Interviewer: The target is bacterial peptide deformylase: MSKLALSIYGDKVLREKGEEVDDFGEKIRYFFDNMVETMIVEGGVGLAAPQVGVSRRIAVVNPEPENEKTLIRMANPRIIATSDETETMEEGCLSIPGIRGDVIRSRAIEVLYQDEEGKEYKLEAEGLLARIIQHEIDHLNGVLFIDHLSTAKKLLIKPKLRKLREGR

The starting binder is a nanobody: QVQLVESGGGLVRTGGSLRLSCAASGSISRNYTVKWYRQAPGLQREWIATIAVNGKAYYASSVEGRFTGSRENEETVYLYLNNLEPEDTAVYYCEVIIPPFNERYWGQGTQVTVSS

Structure prediction before any mutation:
Amino acid sequence: MSKLALSIYGDKVLREKGEEVDDFGEKIRYFFDNMVETMIVEGGVGLAAPQVGVSRRIAVVNPEPENEKTLIRMANPRIIATSDETETMEEGCLSIPGIRGDVIRSRAIEVLYQDEEGKEYKLEAEGLLARIIQHEIDHLNGVLFIDHLSTAKKLLIKPKLRKLREGR
Amino acid sequence: QVQLVESGGGLVRTGGSLRLSCAASGSISRNYTVKWYRQAPGLQREWIATIAVNGKAYYASSVEGRFTGSRENEETVYLYLNNLEPEDTAVYYCEVIIPPFNERYWGQGTQVTVSS
């Protein structure tokens, strides 16, 4: 397994919609392993394939980073239900270093997904796990957490975003 | 607010060893990642090691087998530098990353100088 290079704000891949996975096998399992290692080495609780330069509908999440049993590998995740109840929490992103902001998201979701072998699951998630999954699915649709910030906050972070893009 | 202090640098001969420490002050949880970097004069900052939240350590190929990272306690992480070579001369930095929101904190750096 090896650490993959992160895509940083300004990279075109972060705005692309990921392609569905139908080619389950050793290459997909290996890619999931590399994604998991990259998430761990970078100190994250979630990572989407566009963040490592790959336009596929693949994500890995772990709300309790010290616990292997809470790790979830997701191919083709799709939210099928959201709660009316929402929660505001501050978010950050491995691909947008040094920027954080308040994001409103549904407190609970139902998501359909496949594991690294292509086996299908339905997951009911709430709280932090639900937030992480919503964040990662946004990545698969070319949406970044900064897209959800208030107009005032977007203006405040604009100079920092310009520096990130220019440092590419 | 977390503050990080690196220490343990110094002058050492080729083949020697040093122990660097990354000490955090302020509110620190056991759920943080420590990344070690180094920067030689005129070069880009290079990632060299990660002591992850899950307790495992990861290394760049340039230092694997020579450097060992470990967590001493909730506030202190060590990086053991063994079999040092002149090419290891650099300022060494630690970065703390606090999940889930990726708060990042940097230390001021500690100089390591390896003489022939």

Where do they meet?

Designer: With each chain numbered sequentially, the binder's CDR1, CDR2 and framework W47 gather around target E37 to G43, a helix running into a loop. CDR2 also meets target P65 and E66, while CDR3 reaches target V45, E91, R100 and L128. All structures and outcomes here come from computational prediction, not measurement.

Interviewer: Binder N54 grazes target I40 and E66, and binder P99 rests on target P65. Should I expect N54I with P99I to boost binding?

Designer: No, expect a steep decline. The mutant has no reliable pose. Losing proline may loosen CDR3, but either swap could be responsible.

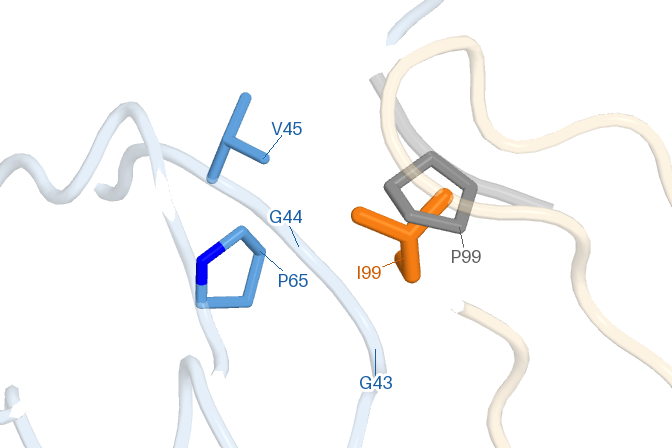
P99I overlaid on the parent's pose near target G43, G44, V45 and P65, with the old side chain gray, the new one orange and the target blue. These views use one predicted model apiece and draw its polar contacts as dashes; the description keeps to bonds found in a majority of the models.

Interviewer: Binder Y58, in CDR2, lies against target E37, I40 and V41. How does Y58F compare with the parent, our best design so far?

Designer: Its predicted affinity falls short. Phenylalanine keeps the same neighbours, so the contacts don't explain the loss. Perhaps the hydroxyl suits the polar edge near target E37.

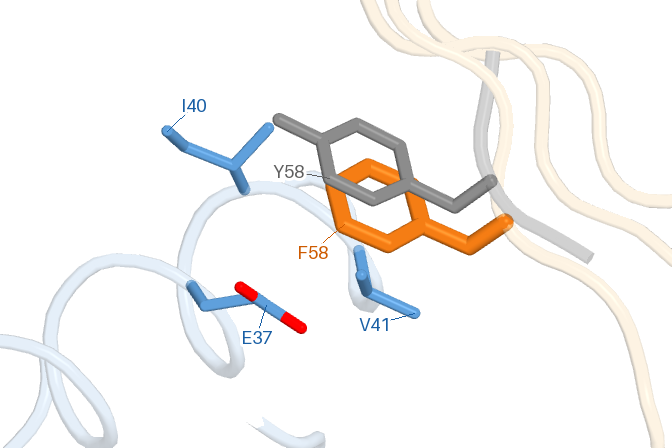
Y58F beside target E37, I40 and V41.

Interviewer: Binder E103, in CDR3, only brushes target R100. Can I order E103I without worrying about losing binding?

Designer: No, binding is predicted to drop sharply, and no convincing pose emerges. An acid near that arginine may matter more than the light contact suggests.

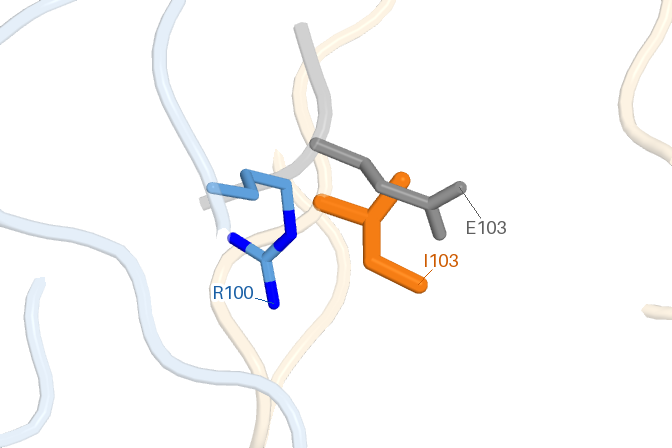
E103I beside target R100.

Interviewer: Binder F101, in CDR3, touches target M89 and E91, and its backbone hydrogen-bonds to target R100. Does F101W hurt or help?

Designer: It helps predicted binding, and this mutant becomes the parent. Tryptophan hydrogen-bonds to the backbone of target E90 and nestles against E90, E91, G92 and the helix residues L128, R131, I132 and H135. The larger ring probably fills the space between strand and helix, and it offers an NH that phenylalanine lacks.

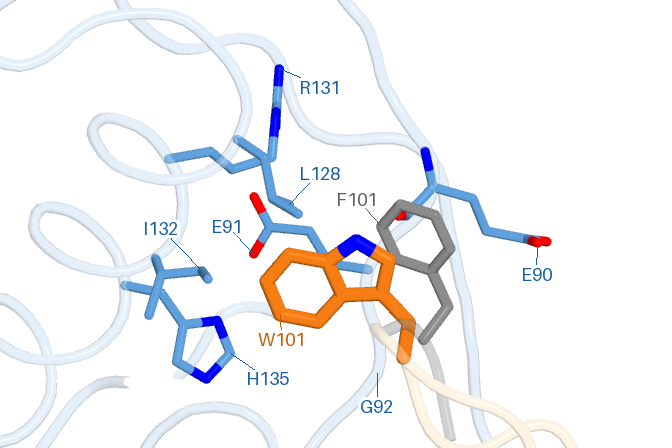
F101W among target E90, E91, G92, L128, R131, I132 and H135.

Interviewer: Binder T50, in CDR2, sits against target V41 and hydrogen-bonds to its backbone. Does T50E gain or lose affinity?

Designer: It loses heavily in the prediction, with no dependable pose. Glutamate is probably too long here, and it brings negative charge toward target E42.

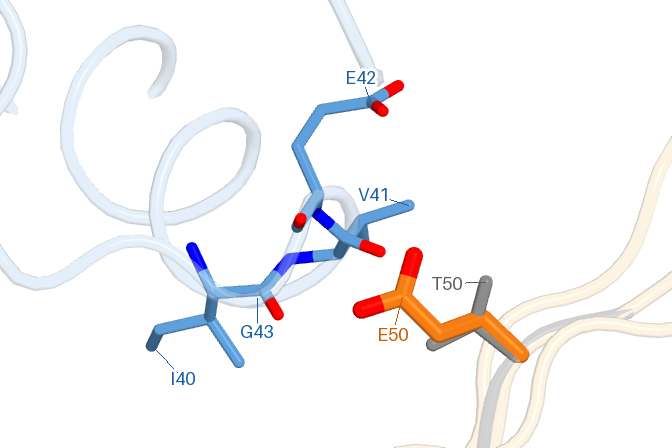
T50E overlaid on the parent's pose near target I40 through G43.

Interviewer: Binder P99 now skims target V45 and P65, while binder E103 forms a salt bridge with target R100. Should P99V with E103R be avoided?

Designer: Yes, predicted binding plunges, and the placement becomes uncertain. Facing arginine with arginine plausibly causes repulsion, though the lost proline may also contribute.

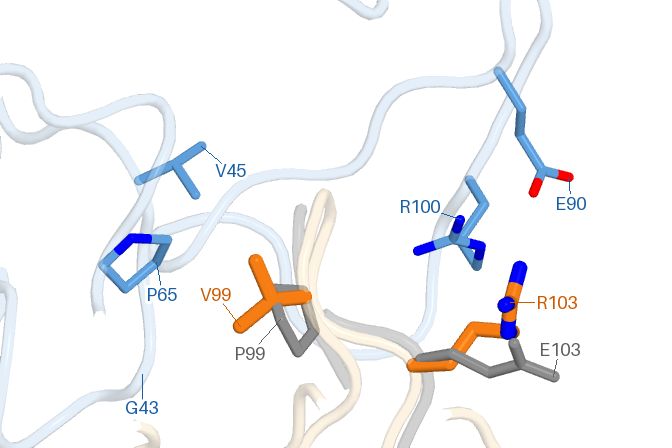
E103R and P99V with target G43, V45, P65, E90 and R100.

Interviewer: Binder G55, in CDR2, has no steady partner. Should I expect a boost from G55N plus E103L, which replaces that same salt-bridging glutamate?

Designer: No, expect a decline. Leucine still leans on target R100, and binder W101 gains a backbone hydrogen bond to it, but the salt bridge is gone. That is a plausible cause, although G55N could share the blame.

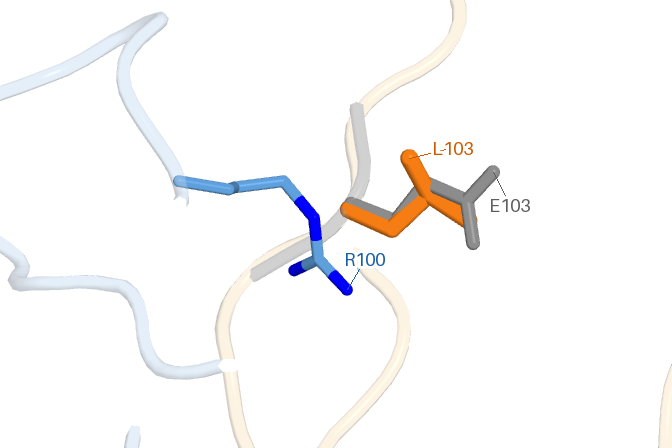
E103L beside target R100.

Interviewer: Binder N31, in CDR1, touches target E66. How does N31R compare with the parent?

Designer: It matches it closely in predicted affinity, so the parent stays. Arginine finds no lasting partner, which suggests the old contact contributes little.

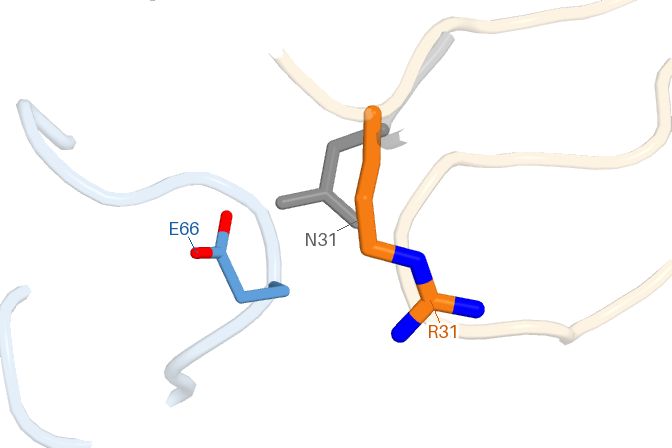
N31R with target E66.

Interviewer: Binder T33, also in CDR1, lies on target G43. Can I safely order T33K?

Designer: No, expect a severe loss of binding. No credible pose appears. A glycine lets the binder approach closely, probably leaving too little room for lysine.

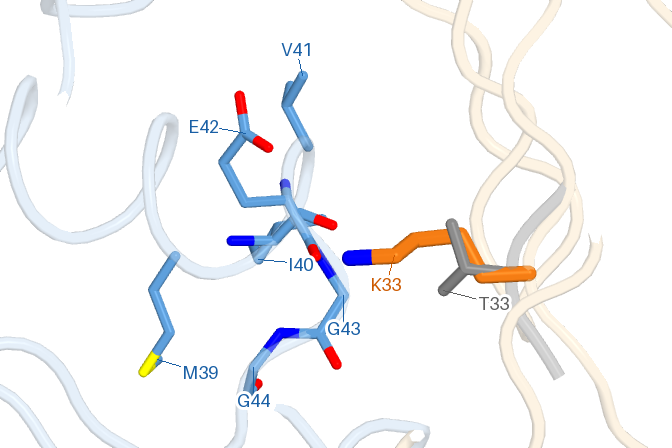
T33K overlaid on the parent's pose near target M39 through G44.

Interviewer: Back at binder Y58, against target E37, I40 and V41, say whether Y58H hurts or helps.

Designer: It hurts predicted binding badly, leaving the pose unresolved. The smaller, more polar ring probably covers target I40 and V41 poorly. Together with Y58F, this suggests that both tyrosine's ring and its hydroxyl count.

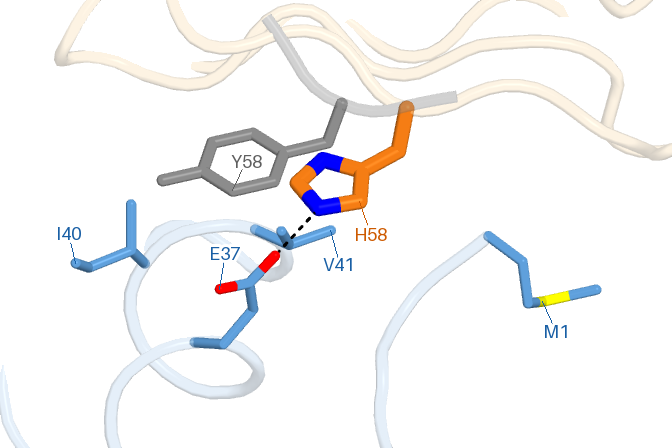
Y58H with target M1, E37, I40 and V41.

Interviewer: Binder N102, in CDR3, rests on target L94. Does N102G gain or lose affinity?

Designer: It loses modelled affinity. Glycine only grazes target E42, G43 and L94. Binder T33 trades target G43 for a hydrogen bond to the I40 backbone, and binder I97 meets target E42. Binder W47 leaves target K3 and V41, while binder K35 nears the like-charged K3. A more flexible loop may let the whole interface shift.

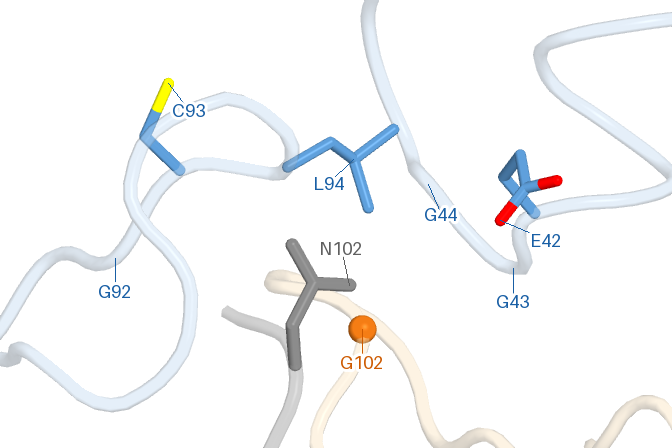
N102G with target E42 through G44 and G92 through L94.

Interviewer: Binder P100, in CDR3, sits against target V45 and L128. Should P100V be avoided?

Designer: Yes, computed binding falls steeply, with no trustworthy pose. Valine is also hydrophobic, so proline's shape and backbone restraint are probably what matter.

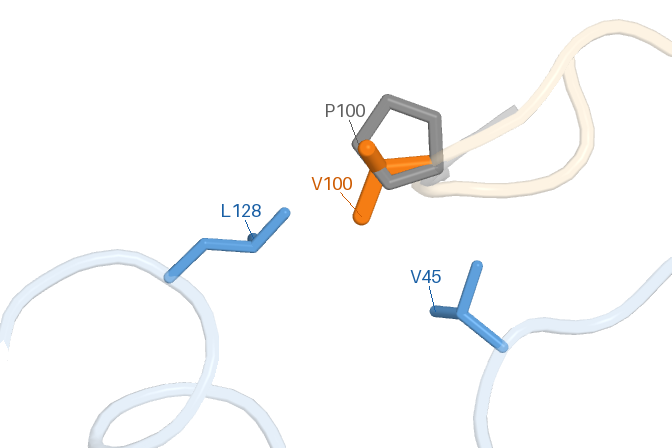
P100V beside target V45 and L128.

Interviewer: Binder N31 touches target E66, while binder V34, also in CDR1, has no regular target contact. Should I expect N31R with V34T to boost binding?

Designer: Yes, a boost is predicted, and this becomes the parent. Neither new residue holds onto the target, so contacts don't explain it. Since N31R alone is neutral, V34T seems to matter, by itself or with the arginine, perhaps by adjusting CDR1.

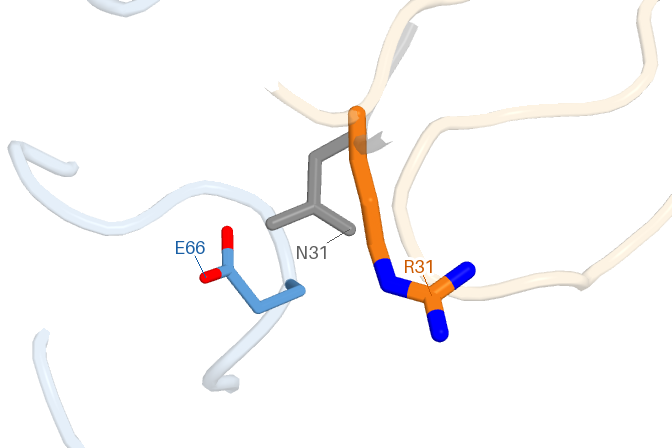
N31R in the double mutant, with target E66.

Interviewer: Binder I97, in CDR3, lightly brushes target E42 and G43. Does I97L hurt or help?

Designer: It hurts greatly in the prediction. Leucine only grazes target E42, although binder N102 gains a hydrogen bond to the backbone of target G43. Moving the side chain's branch point may disturb the base of the loop.

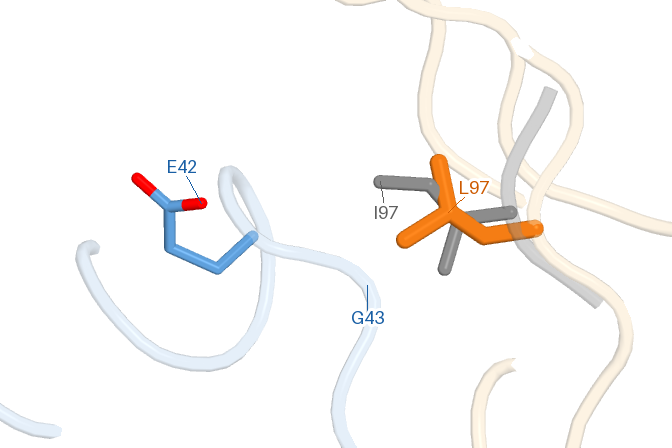
I97L beside target E42 and G43.

Interviewer: Binder N102 still rests on target L94. Tell me whether N102R gains or loses affinity.

Designer: It is predicted to lose affinity. Yet arginine touches target C93 and L94 and hydrogen-bonds to the E42 backbone, and binder R31 meets target E66. These added contacts don't account for a loss. With glycine also worse, an intermediate size may fit best.

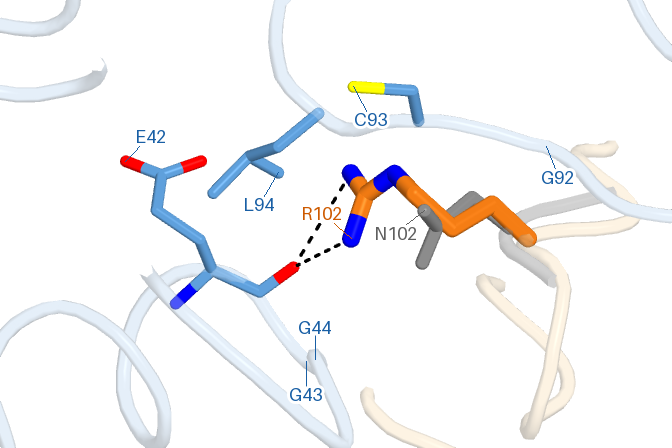
N102R with target E42 through G44 and G92 through L94.

Interviewer: Binder K56, in CDR2, has no steady target partner in this parent. Should K56Y be avoided?

Designer: Yes, expected binding drops. Tyrosine finds no partner either, though binder R31 picks up target E66. The contacts give no clear cause, but losing positive charge near target E68 may matter.

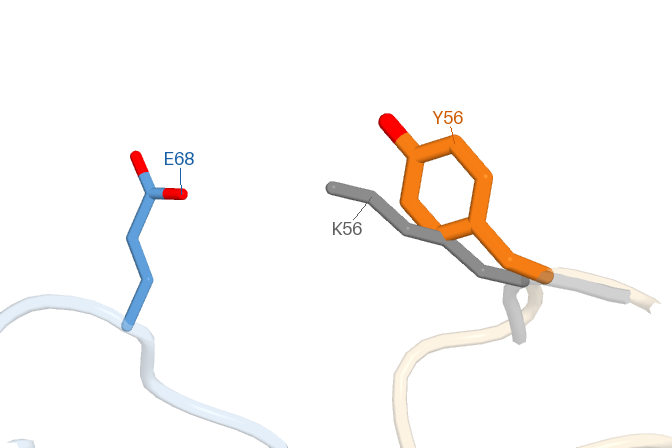
K56Y with target E68.

Interviewer: Returning to binder I97 and its faint contact with target E42 and G43, should I expect a boost from I97V?

Designer: Yes, a boost is predicted, and this mutant becomes the parent. Valine settles against target G43. Unlike leucine, it keeps isoleucine's branching next to the backbone, and its smaller size may allow a closer fit.

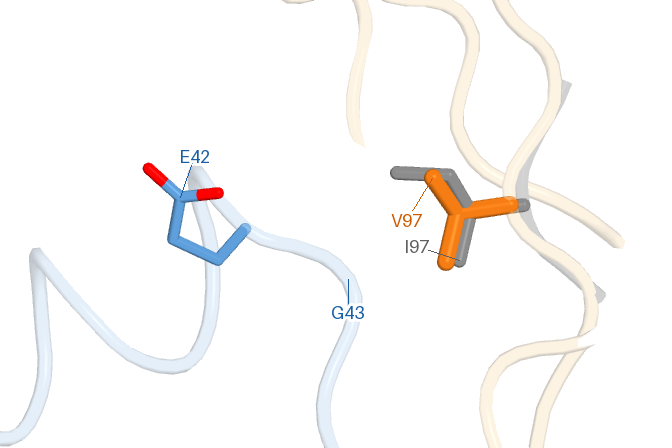
I97V beside target E42 and G43.

Interviewer: Binder T50 retains its packing and hydrogen bond with target V41, and binder K56 now forms a salt bridge with target E68. How does T50Y with K56R compare with the parent?

Designer: It falls far short in predicted affinity and has no well-defined pose. Crowding by tyrosine would fit the T50E result, but the effects of the two swaps cannot be separated.

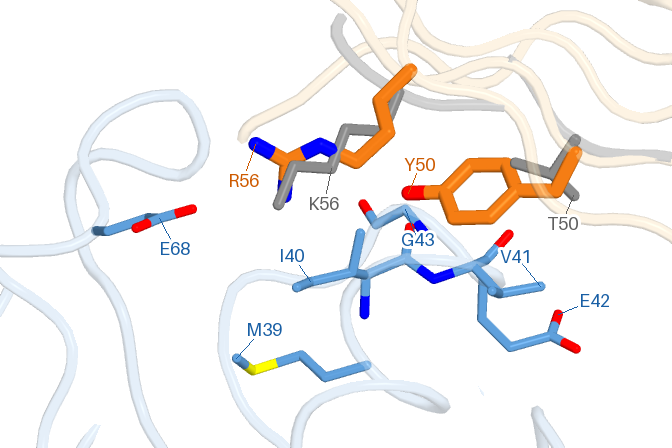
T50Y and K56R overlaid on the parent's pose near target M39 through G43 and E68.

Interviewer: Which design is best overall?

Designer: The one carrying N31R, V34T, I97V and F101W: QVQLVESGGGLVRTGGSLRLSCAASGSISRRYTTKWYRQAPGLQREWIATIAVNGKAYYASSVEGRFTGSRENEETVYLYLNNLEPEDTAVYYCEVVIPPWNERYWGQGTQVTVSS

It is predicted to bind far better than the starting nanobody, with a confidently modelled interface.

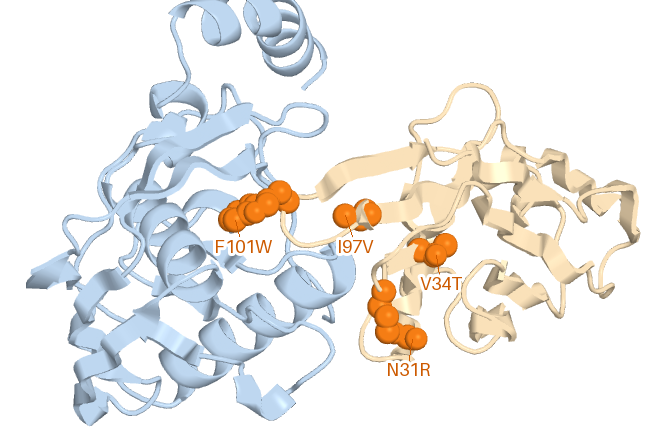
The final complex, with the target pale blue, the binder pale orange and the side chains that differ from the start as orange spheres.

Interviewer: What does this target want from a binder?

Designer: The predictions favor a large aromatic with a hydrogen-bond donor, binder W101, between the target's E90 strand and L128 helix. Beside it, they favor binder prolines P99 and P100 against target P65, V45 and L128, and the modestly sized binder N102 on target L94.

Around target V41 and G43, they favor small, branched side chains: binder T33, V97 and the hydrogen-bonding T50. Binder W47 and Y58 cover the adjoining helix, and binder V53 meets target P65 and E66. Opposite charges complete the interface, with binder K35 facing target E42, binder K56 facing target E68 and binder E103 near target R100. Binder T34, alongside R31, is favored without any steady contact.

They argue against long or bulky side chains at binder positions 33 and 50, leucine at 97, removing the acid at 103, and replacing Y58 or the CDR3 prolines. Added bulk is favored at 101, where there appears to be room, while side chains facing the target's G43 loop are best kept compact.